Side-chain replacements in a nanobody against the SIN3 PAH domain

The target was a PAH domain of the Saccharomyces cerevisiae transcriptional regulatory protein SIN3: VDVEFSQAISYVNKIKTRFADQPDIYKHFLEILQTYQREQKPINEVYAQVTHLFQNAPDLLEDFKKFLPDS

The starting binder was a 125-residue nanobody: QVQLQESGGGLVQPGGSLRLSCAASGFTFSSYGMSWVRQAPGEGREWVSYIGKRGRSRYYADSVKGRFTIARDNVKNTLYLLMDSLKSDDTAVYYCARHFLGMLSLLLGGLFDVWGQGTQVTVSS

Backbone model:
Amino acid sequence: VDVEFSQAISYVNKIKTRFADQPDIYKHFLEILQTYQREQKPINEVYAQVTHLFQNAPDLLEDFKKFLPDS
Amino acid sequence: QVQLQESGGGLVQPGGSLRLSCAASGFTFSSYGMSWVRQAPGEGREWVSYIGKRGRSRYYADSVKGRFTIARDNVKNTLYLLMDSLKSDDTAVYYCARHFLGMLSLLLGGLFDVWGQGTQVTVSS
């Protein structure tokens, strides 16, 4: 059983479940990440946008930090 | 300068073996999950294999399971792909790529932020 894979799946499901009645929030999360890759945005900008998106869901923000590279 | 530089490609006969290397520089290699991705002539890019930042989590595309082994050496900042039982369908340019968010990146479609230049692998009888 792979912990990294299950943590990633669990996190995605947690976002979807938390915003089941606001599905555009999950779509916006994906758009932030896809824009980062497409436009080569700095990681601090990605983090700022995710922080704003999840400003009322601090547990989702804390979980997101677990996937960031060490600095 | 963040760089990934692949090496070890070449011409090999079907059933043969090859070891690819990817030298990383300019960043903390041990903080990032890494993948090999290949692109055959006239095709889109195909994800091949992923390894987590500590080298414990390893995943493979179905097309290469049992034949390819991904590995990393975090002291030497090098990613490897050991390829056995090579087939003509394995002919491609092989790239190493760095994931932005580790396994979450892979689950969400890759999210690669650094690519190497590629190394050509040709499997021909």
């Amino acid at each position: 059983v792979d912990v990294e894979f299950s943590q990633a799946i669990s996190y995605v499901n947690k976002i979807k479940t938390r915003f089941a009645d606001q599905p555009d929030i999950y779509k916006h999360f994906l758009e932030i990440l896809q824009t980062y890759q497409r436009e080569q945005k700095p990681i601090n900008e990605v983090y700022a946008q995710v922080t704003h998106l999840f400003q009322n869901a601090p547990d989702l923000l804390e979980d997101f930090k677990k996937f960031l590279p060490d600095s | 300068q963040v760089q990934l530089q692949e090496s070890g490609g070449g011409l090999v006969q079907p059933g043969g073996s090859l070891r690819l290397s990817c030298a990383a520089s300019g960043f903390t290699f041990s903080s990032y999950g890494m993948s090999w991705v290949r692109q055959a002539p006239g095709e889109g890019r195909e994800w091949v294999s992923y390894i987590g930042k500590r080298g414990r989590s390893r995943y493979y595309a179905d097309s290469v399971k049992g034949r390819f082994t991904i590995a990393r050496d975090n002291v030497k900042n090098t990613l490897y792909l050991l390829m056995d039982s090579l087939k003509s369908d394995d002919t491609a340019v092989y790239y190493c790529a760095r994931h932005f968010l580790g396994m979450l990146s892979l689950l969400l479609g890759g999210l690669f932020d650094v690519w190497g230049q590629g190394t050509q692998v040709t499997v021909s009888s």

The site was a largely hydrophobic surface formed by the target's helices, including F5, A8, I9, V12, L30, L33, F64 and F67, with acidic D2, E4 and D70 near the chain ends. The nanobody covered it mainly with CDR3, while CDR2 lay near the target's N-terminus and CDR1 near its C-terminus. Numbering is sequential along each chain and follows no antibody scheme.

All structures and binding outcomes here were computed, and none was measured at the bench. Each step made replacements in the template, meaning the best design up to that point.

Step 1. For the binder carrying S31→R, predicted association with the target was disfavored relative to the template. In CDR1, serine had rested against target P69 and D70. Arginine instead lay along target D70 and S71 and hydrogen-bonded to their backbone. The new bonds may not have repaid the loss of the proline contact, and S31 stayed.

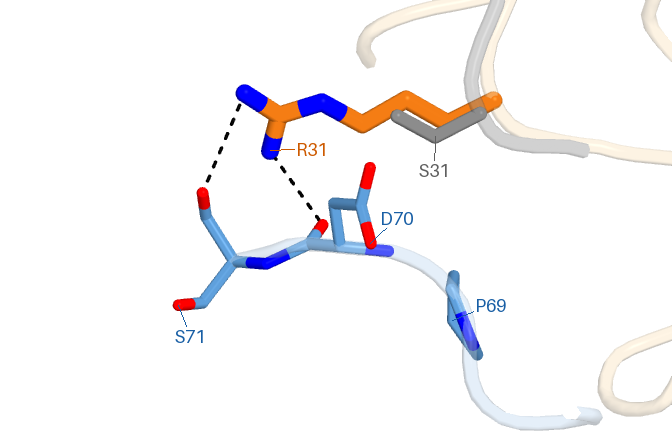
Binder S31→R beside target P69, D70 and S71, with the old side chain in gray, the new one in orange and target residues in blue. Only one of the repeated predictions is pictured each time, with dashes for its possible hydrogen bonds; only those that persist from model to model count as bonds in the text.

Step 2. Introduced into this binder, G52→S + R56→G was a neutral change for predicted binding. In CDR2, G52 had only grazed target E4, and R56 had no stable partner. Both new residues hydrogen-bonded to target D2, the glycine through its backbone. Binder Y59 also gained a hydrogen bond to target E4, while binder M103 lost contact with target A8. Gains and losses may have cancelled, and the template was kept.

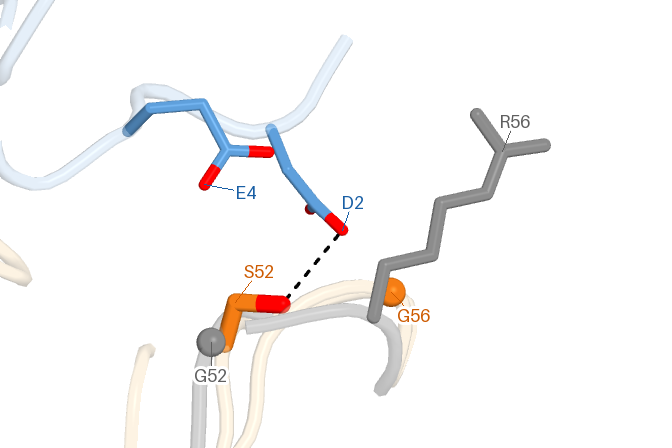
Binder G52→S + R56→G with target D2 and E4.

Step 3. The S31→A variant was assessed next, and its modelled binding was weaker than the template's. Without the hydroxyl, this CDR1 residue only brushed target P69 and D70. Since both a longer and a smaller side chain had loosened the contact with P69, serine probably fitted this loop more closely than either. It was retained.

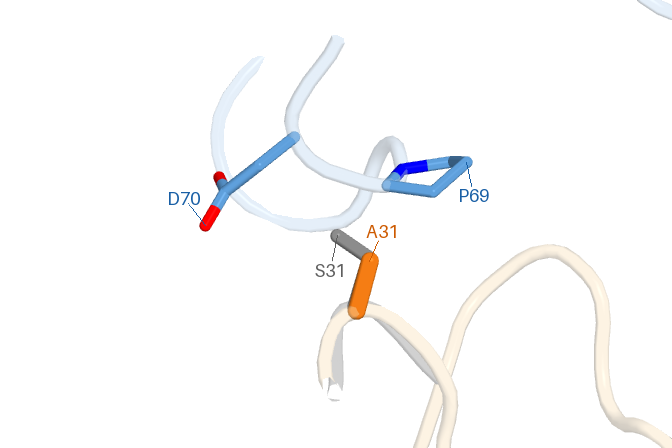
Binder S31→A with target P69 and D70.

Step 4. For the L107→I + F112→Y variant, the computed verdict was an improved binder. In CDR3, leucine had touched target A8, I9 and V12, whereas isoleucine kept the first two and traded V12 for F5. Tyrosine at binder position 112 preserved the backbone hydrogen bond to target Q37. The β-branched isoleucine may have suited the helix face better, but neither replacement was tried alone, so the credit belonged to the pair. Both entered the template.

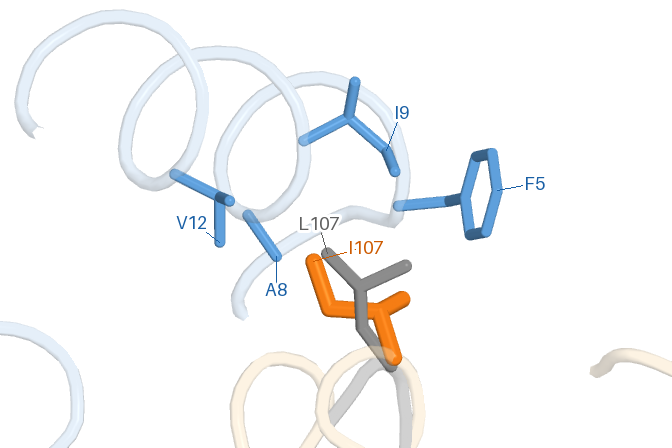
Binder L107→I with target F5, A8, I9 and V12.

Step 5. With L108→Y, the binder's predicted association was on par with the template's. This CDR3 leucine had touched only target L30. Tyrosine added target V12 and L33 and a hydrogen bond to Y26, and CDR2 picked up contacts with target L68 and D70. However, binder F100 and L101 lost target L33, and binder L111 lost target Q34. The ring seemed to gain contacts at its neighbors' expense, and it was not adopted.

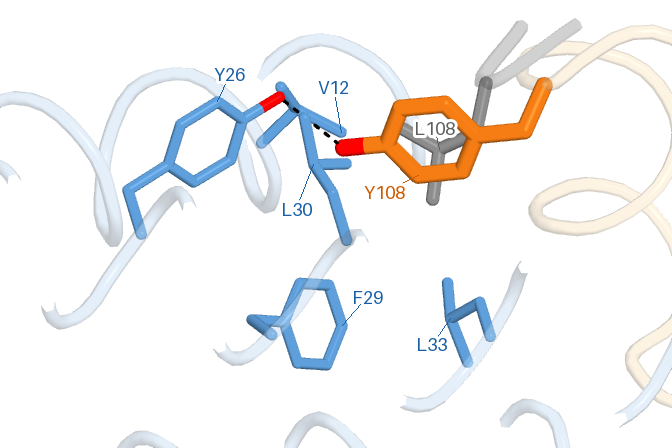
Binder L108→Y with target V12, Y26, F29, L30 and L33.

Step 6. Introducing M103→L + Y112→F was a large setback for predicted binding. In CDR3, methionine had lain against target E4, F5 and A8, but leucine did not reach A8. Binder position 112 kept its backbone bond to target Q37, while a second such bond shifted from binder L111 to G110, and binder S31 lost target P69. An unbranched methionine may have fitted better, though removal of the tyrosine hydroxyl could also have mattered. Neither replacement was kept.

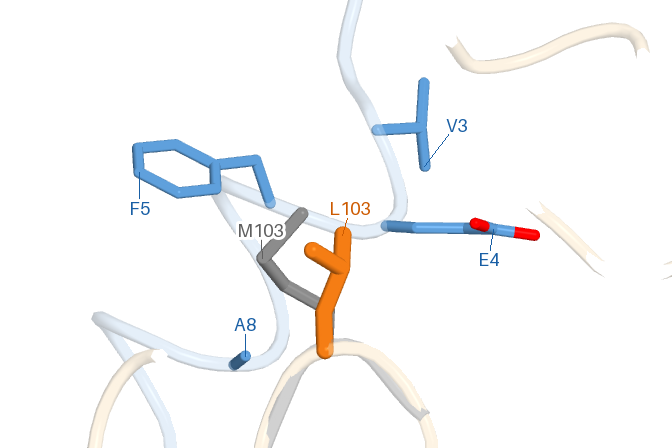
Binder M103→L with target V3, E4, F5 and A8.

Step 7. When the I107→F variant was assessed, its computed binding was weaker than the template's. The ring retained target F5 and I9 but exchanged A8 for V12. Binder M103 also lost target A8, and binder Y59 lost target F5, despite new contacts elsewhere with target V3, E4 and Q40. A bulky ring may have held CDR3 away from the small alanine, and I107 remained.

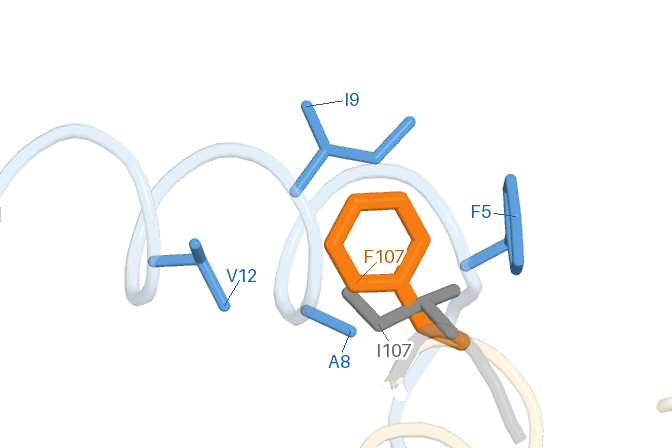
Binder I107→F with target F5, A8, I9 and V12.

Step 8. The predicted verdict on H99→L was a slightly improved binder. Neither residue made a lasting target contact from this position at the start of CDR3, and binder L111 lost its backbone hydrogen bond to target Q37. The contacts did not explain the small gain. L99 was carried forward.

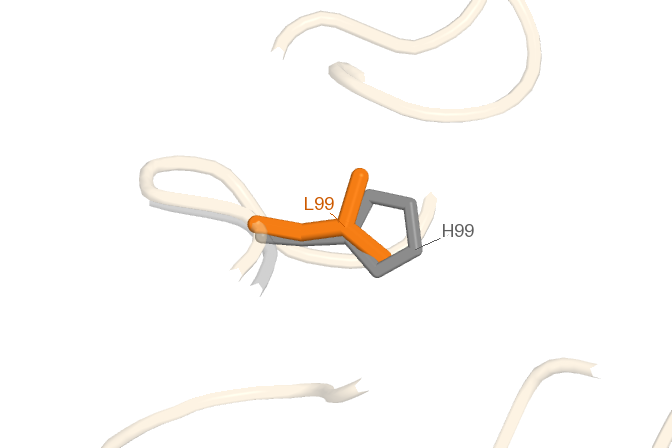
Binder H99→L, with no target residue near enough to be drawn.

Step 9. For the binder carrying Y59→R, modelled association was favored over that of the template. This CDR2 tyrosine had leaned on target F5. Arginine preserved that contact and added a salt bridge to target D2. Its long aliphatic stem and charged tip plausibly suited a spot where hydrophobic surface met acidic residues. R59 joined the template.

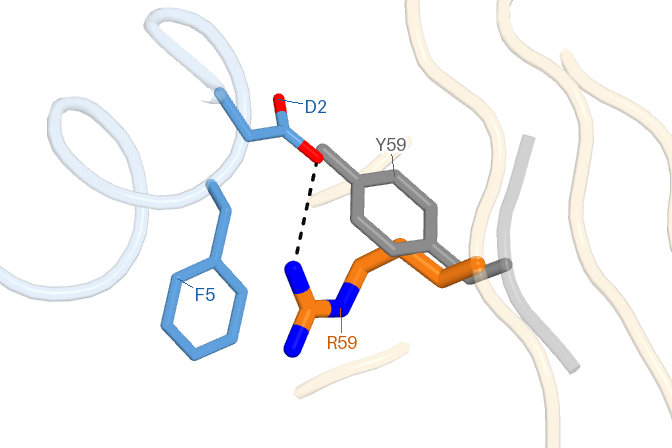
Binder Y59→R with target D2 and F5.

Step 10. Placed in this binder, M103→P was a setback for predicted binding. Proline still touched target E4, F5 and A8, but the backbone hydrogen bond that methionine made to E4 in this template disappeared, consistent with proline's lack of an amide hydrogen. Binder Y50 and S57 also let go of target E4, although binder R54 formed a salt bridge with it. Disturbing this network was a likely cost, and M103 stayed.

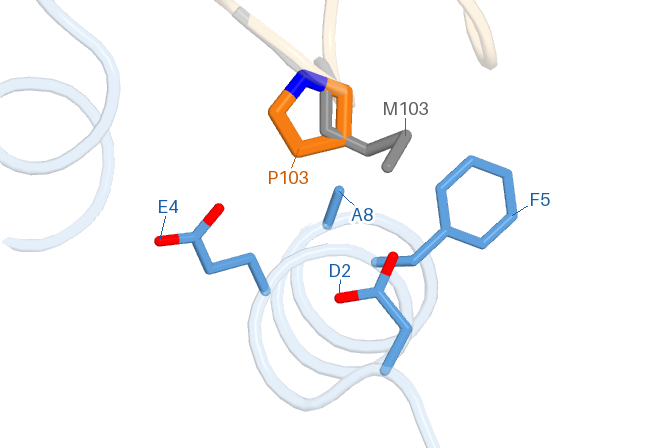
Binder M103→P with target D2, E4, F5 and A8.

Step 11. The L108→W variant was assessed, and its expected binding was far weaker than the template's. Tryptophan spread from target L30 onto V12, F29 and L33 and hydrogen-bonded to Y26. Meanwhile, binder R59 lost its salt bridge to target D2, and binder Y50 and I107 lost their packing against target E4 and F5, respectively. Tyrosine had been tolerated here in an earlier template, so the larger indole may have exceeded the available room and shifted the binder. L108 was kept.

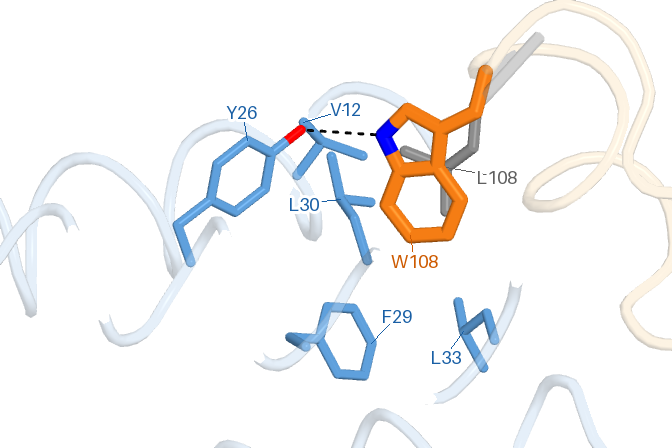
Binder L108→W with target V12, Y26, F29, L30 and L33.

Step 12. For Y50→R, the computed verdict was a greatly impaired binder. The CDR2 tyrosine had both pressed against target E4 and hydrogen-bonded to it. Arginine formed salt bridges with target D2 and E4, but binder S57 lost its hold on both, and binder R59 left target F5. A second arginine may have competed for acidic groups that already had partners, a cost that new contacts at target D70 apparently did not offset. Y50 remained.

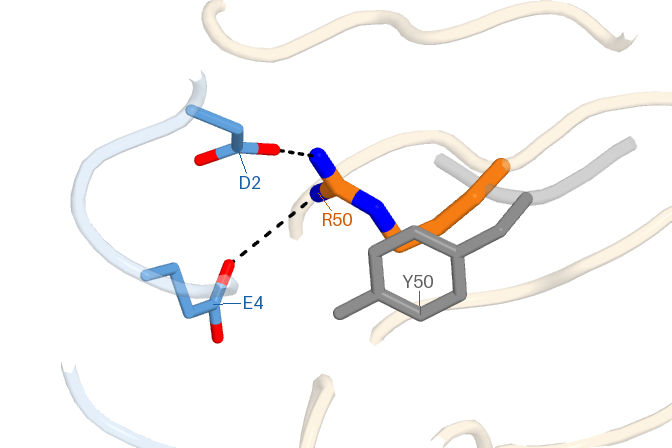
Binder Y50→R with target D2 and E4.

Step 13. With G52→S alone, predicted association was disfavored relative to the template. Serine, like glycine, only skimmed target E4, and it made no bond to target D2 as it had in step 2. Binder R59 lost its salt bridge and binder D113 its packing against target Y36, although contacts appeared with target D70 and F64. The difference from step 2 could have reflected either the absence of R56→G or the changed template. Glycine stayed.

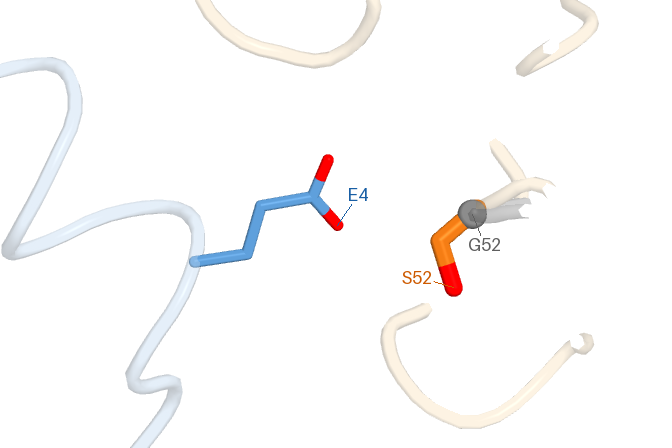
Binder G52→S with target E4.

Step 14. Introduced into CDR3, L104→I was a large setback for modelled binding. In this template, leucine sat against target Y11 and F67. Isoleucine kept both and added A8, and binder L108 gained target V12, but the salt bridge from binder R59 to target D2 was lost. Branching nearer the backbone may have altered how the loop sat, though the contacts did not fully explain so large a drop. L104 was retained.

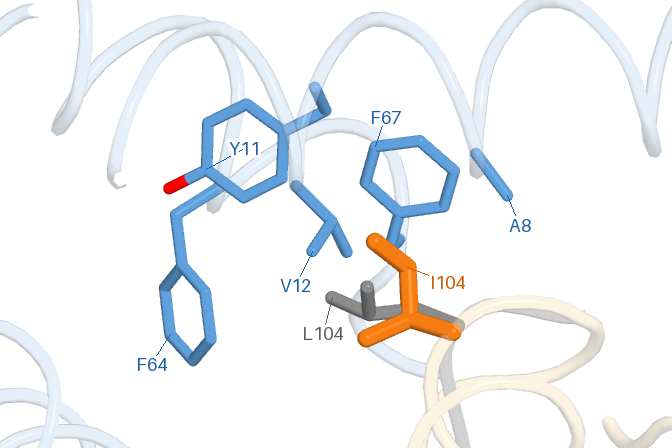
Binder L104→I with target A8, Y11, V12, F64 and F67.

The best design carried Y59→R + H99→L + L107→I + F112→Y. It was predicted to bind far better than the starting nanobody, and its interface was modelled with confidence.

Its sequence was: QVQLQESGGGLVQPGGSLRLSCAASGFTFSSYGMSWVRQAPGEGREWVSYIGKRGRSRRYADSVKGRFTIARDNVKNTLYLLMDSLKSDDTAVYYCARLFLGMLSLILGGLYDVWGQGTQVTVSS

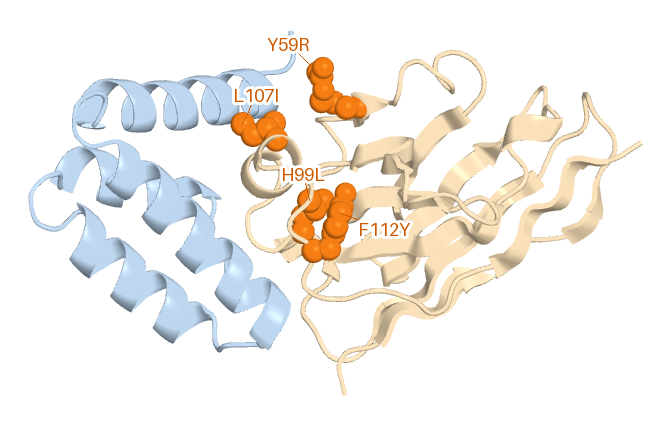
The final complex, with the target in pale blue, the binder in pale orange and side chains that differ from the start as orange spheres.

Overall, the predictions favored a hydrophobic CDR3 closely fitted to the target's helices. Binder F100 and L101, never varied, covered target L33, Y36, I43, F64, F67 and L68 between them. Nearby, the preferred binder residues were methionine at 103 against target E4, F5 and A8, leucine at 104 against target Y11 and F67, and isoleucine at 107 against target F5, A8 and I9, the last adopted together with binder Y112. Leucine sufficed at binder position 108 and was slightly preferred at 99, while binder Y112 and D113 hydrogen-bonded to target Q37 and Y36.

At the target's acidic N-terminus, the predictions favored binder R59 spanning target D2 and F5, supported by binder Y50 and S57, with glycine at 52. Near the target's C-terminus, binder K53 paired with target D70, and serine was preferred at binder position 31. The predictions disfavored phenylalanine at binder position 107, tryptophan at 108, proline at 103, isoleucine at 104 and arginine at 50. Extra contacts tended not to help predicted binding when they displaced those of neighboring residues.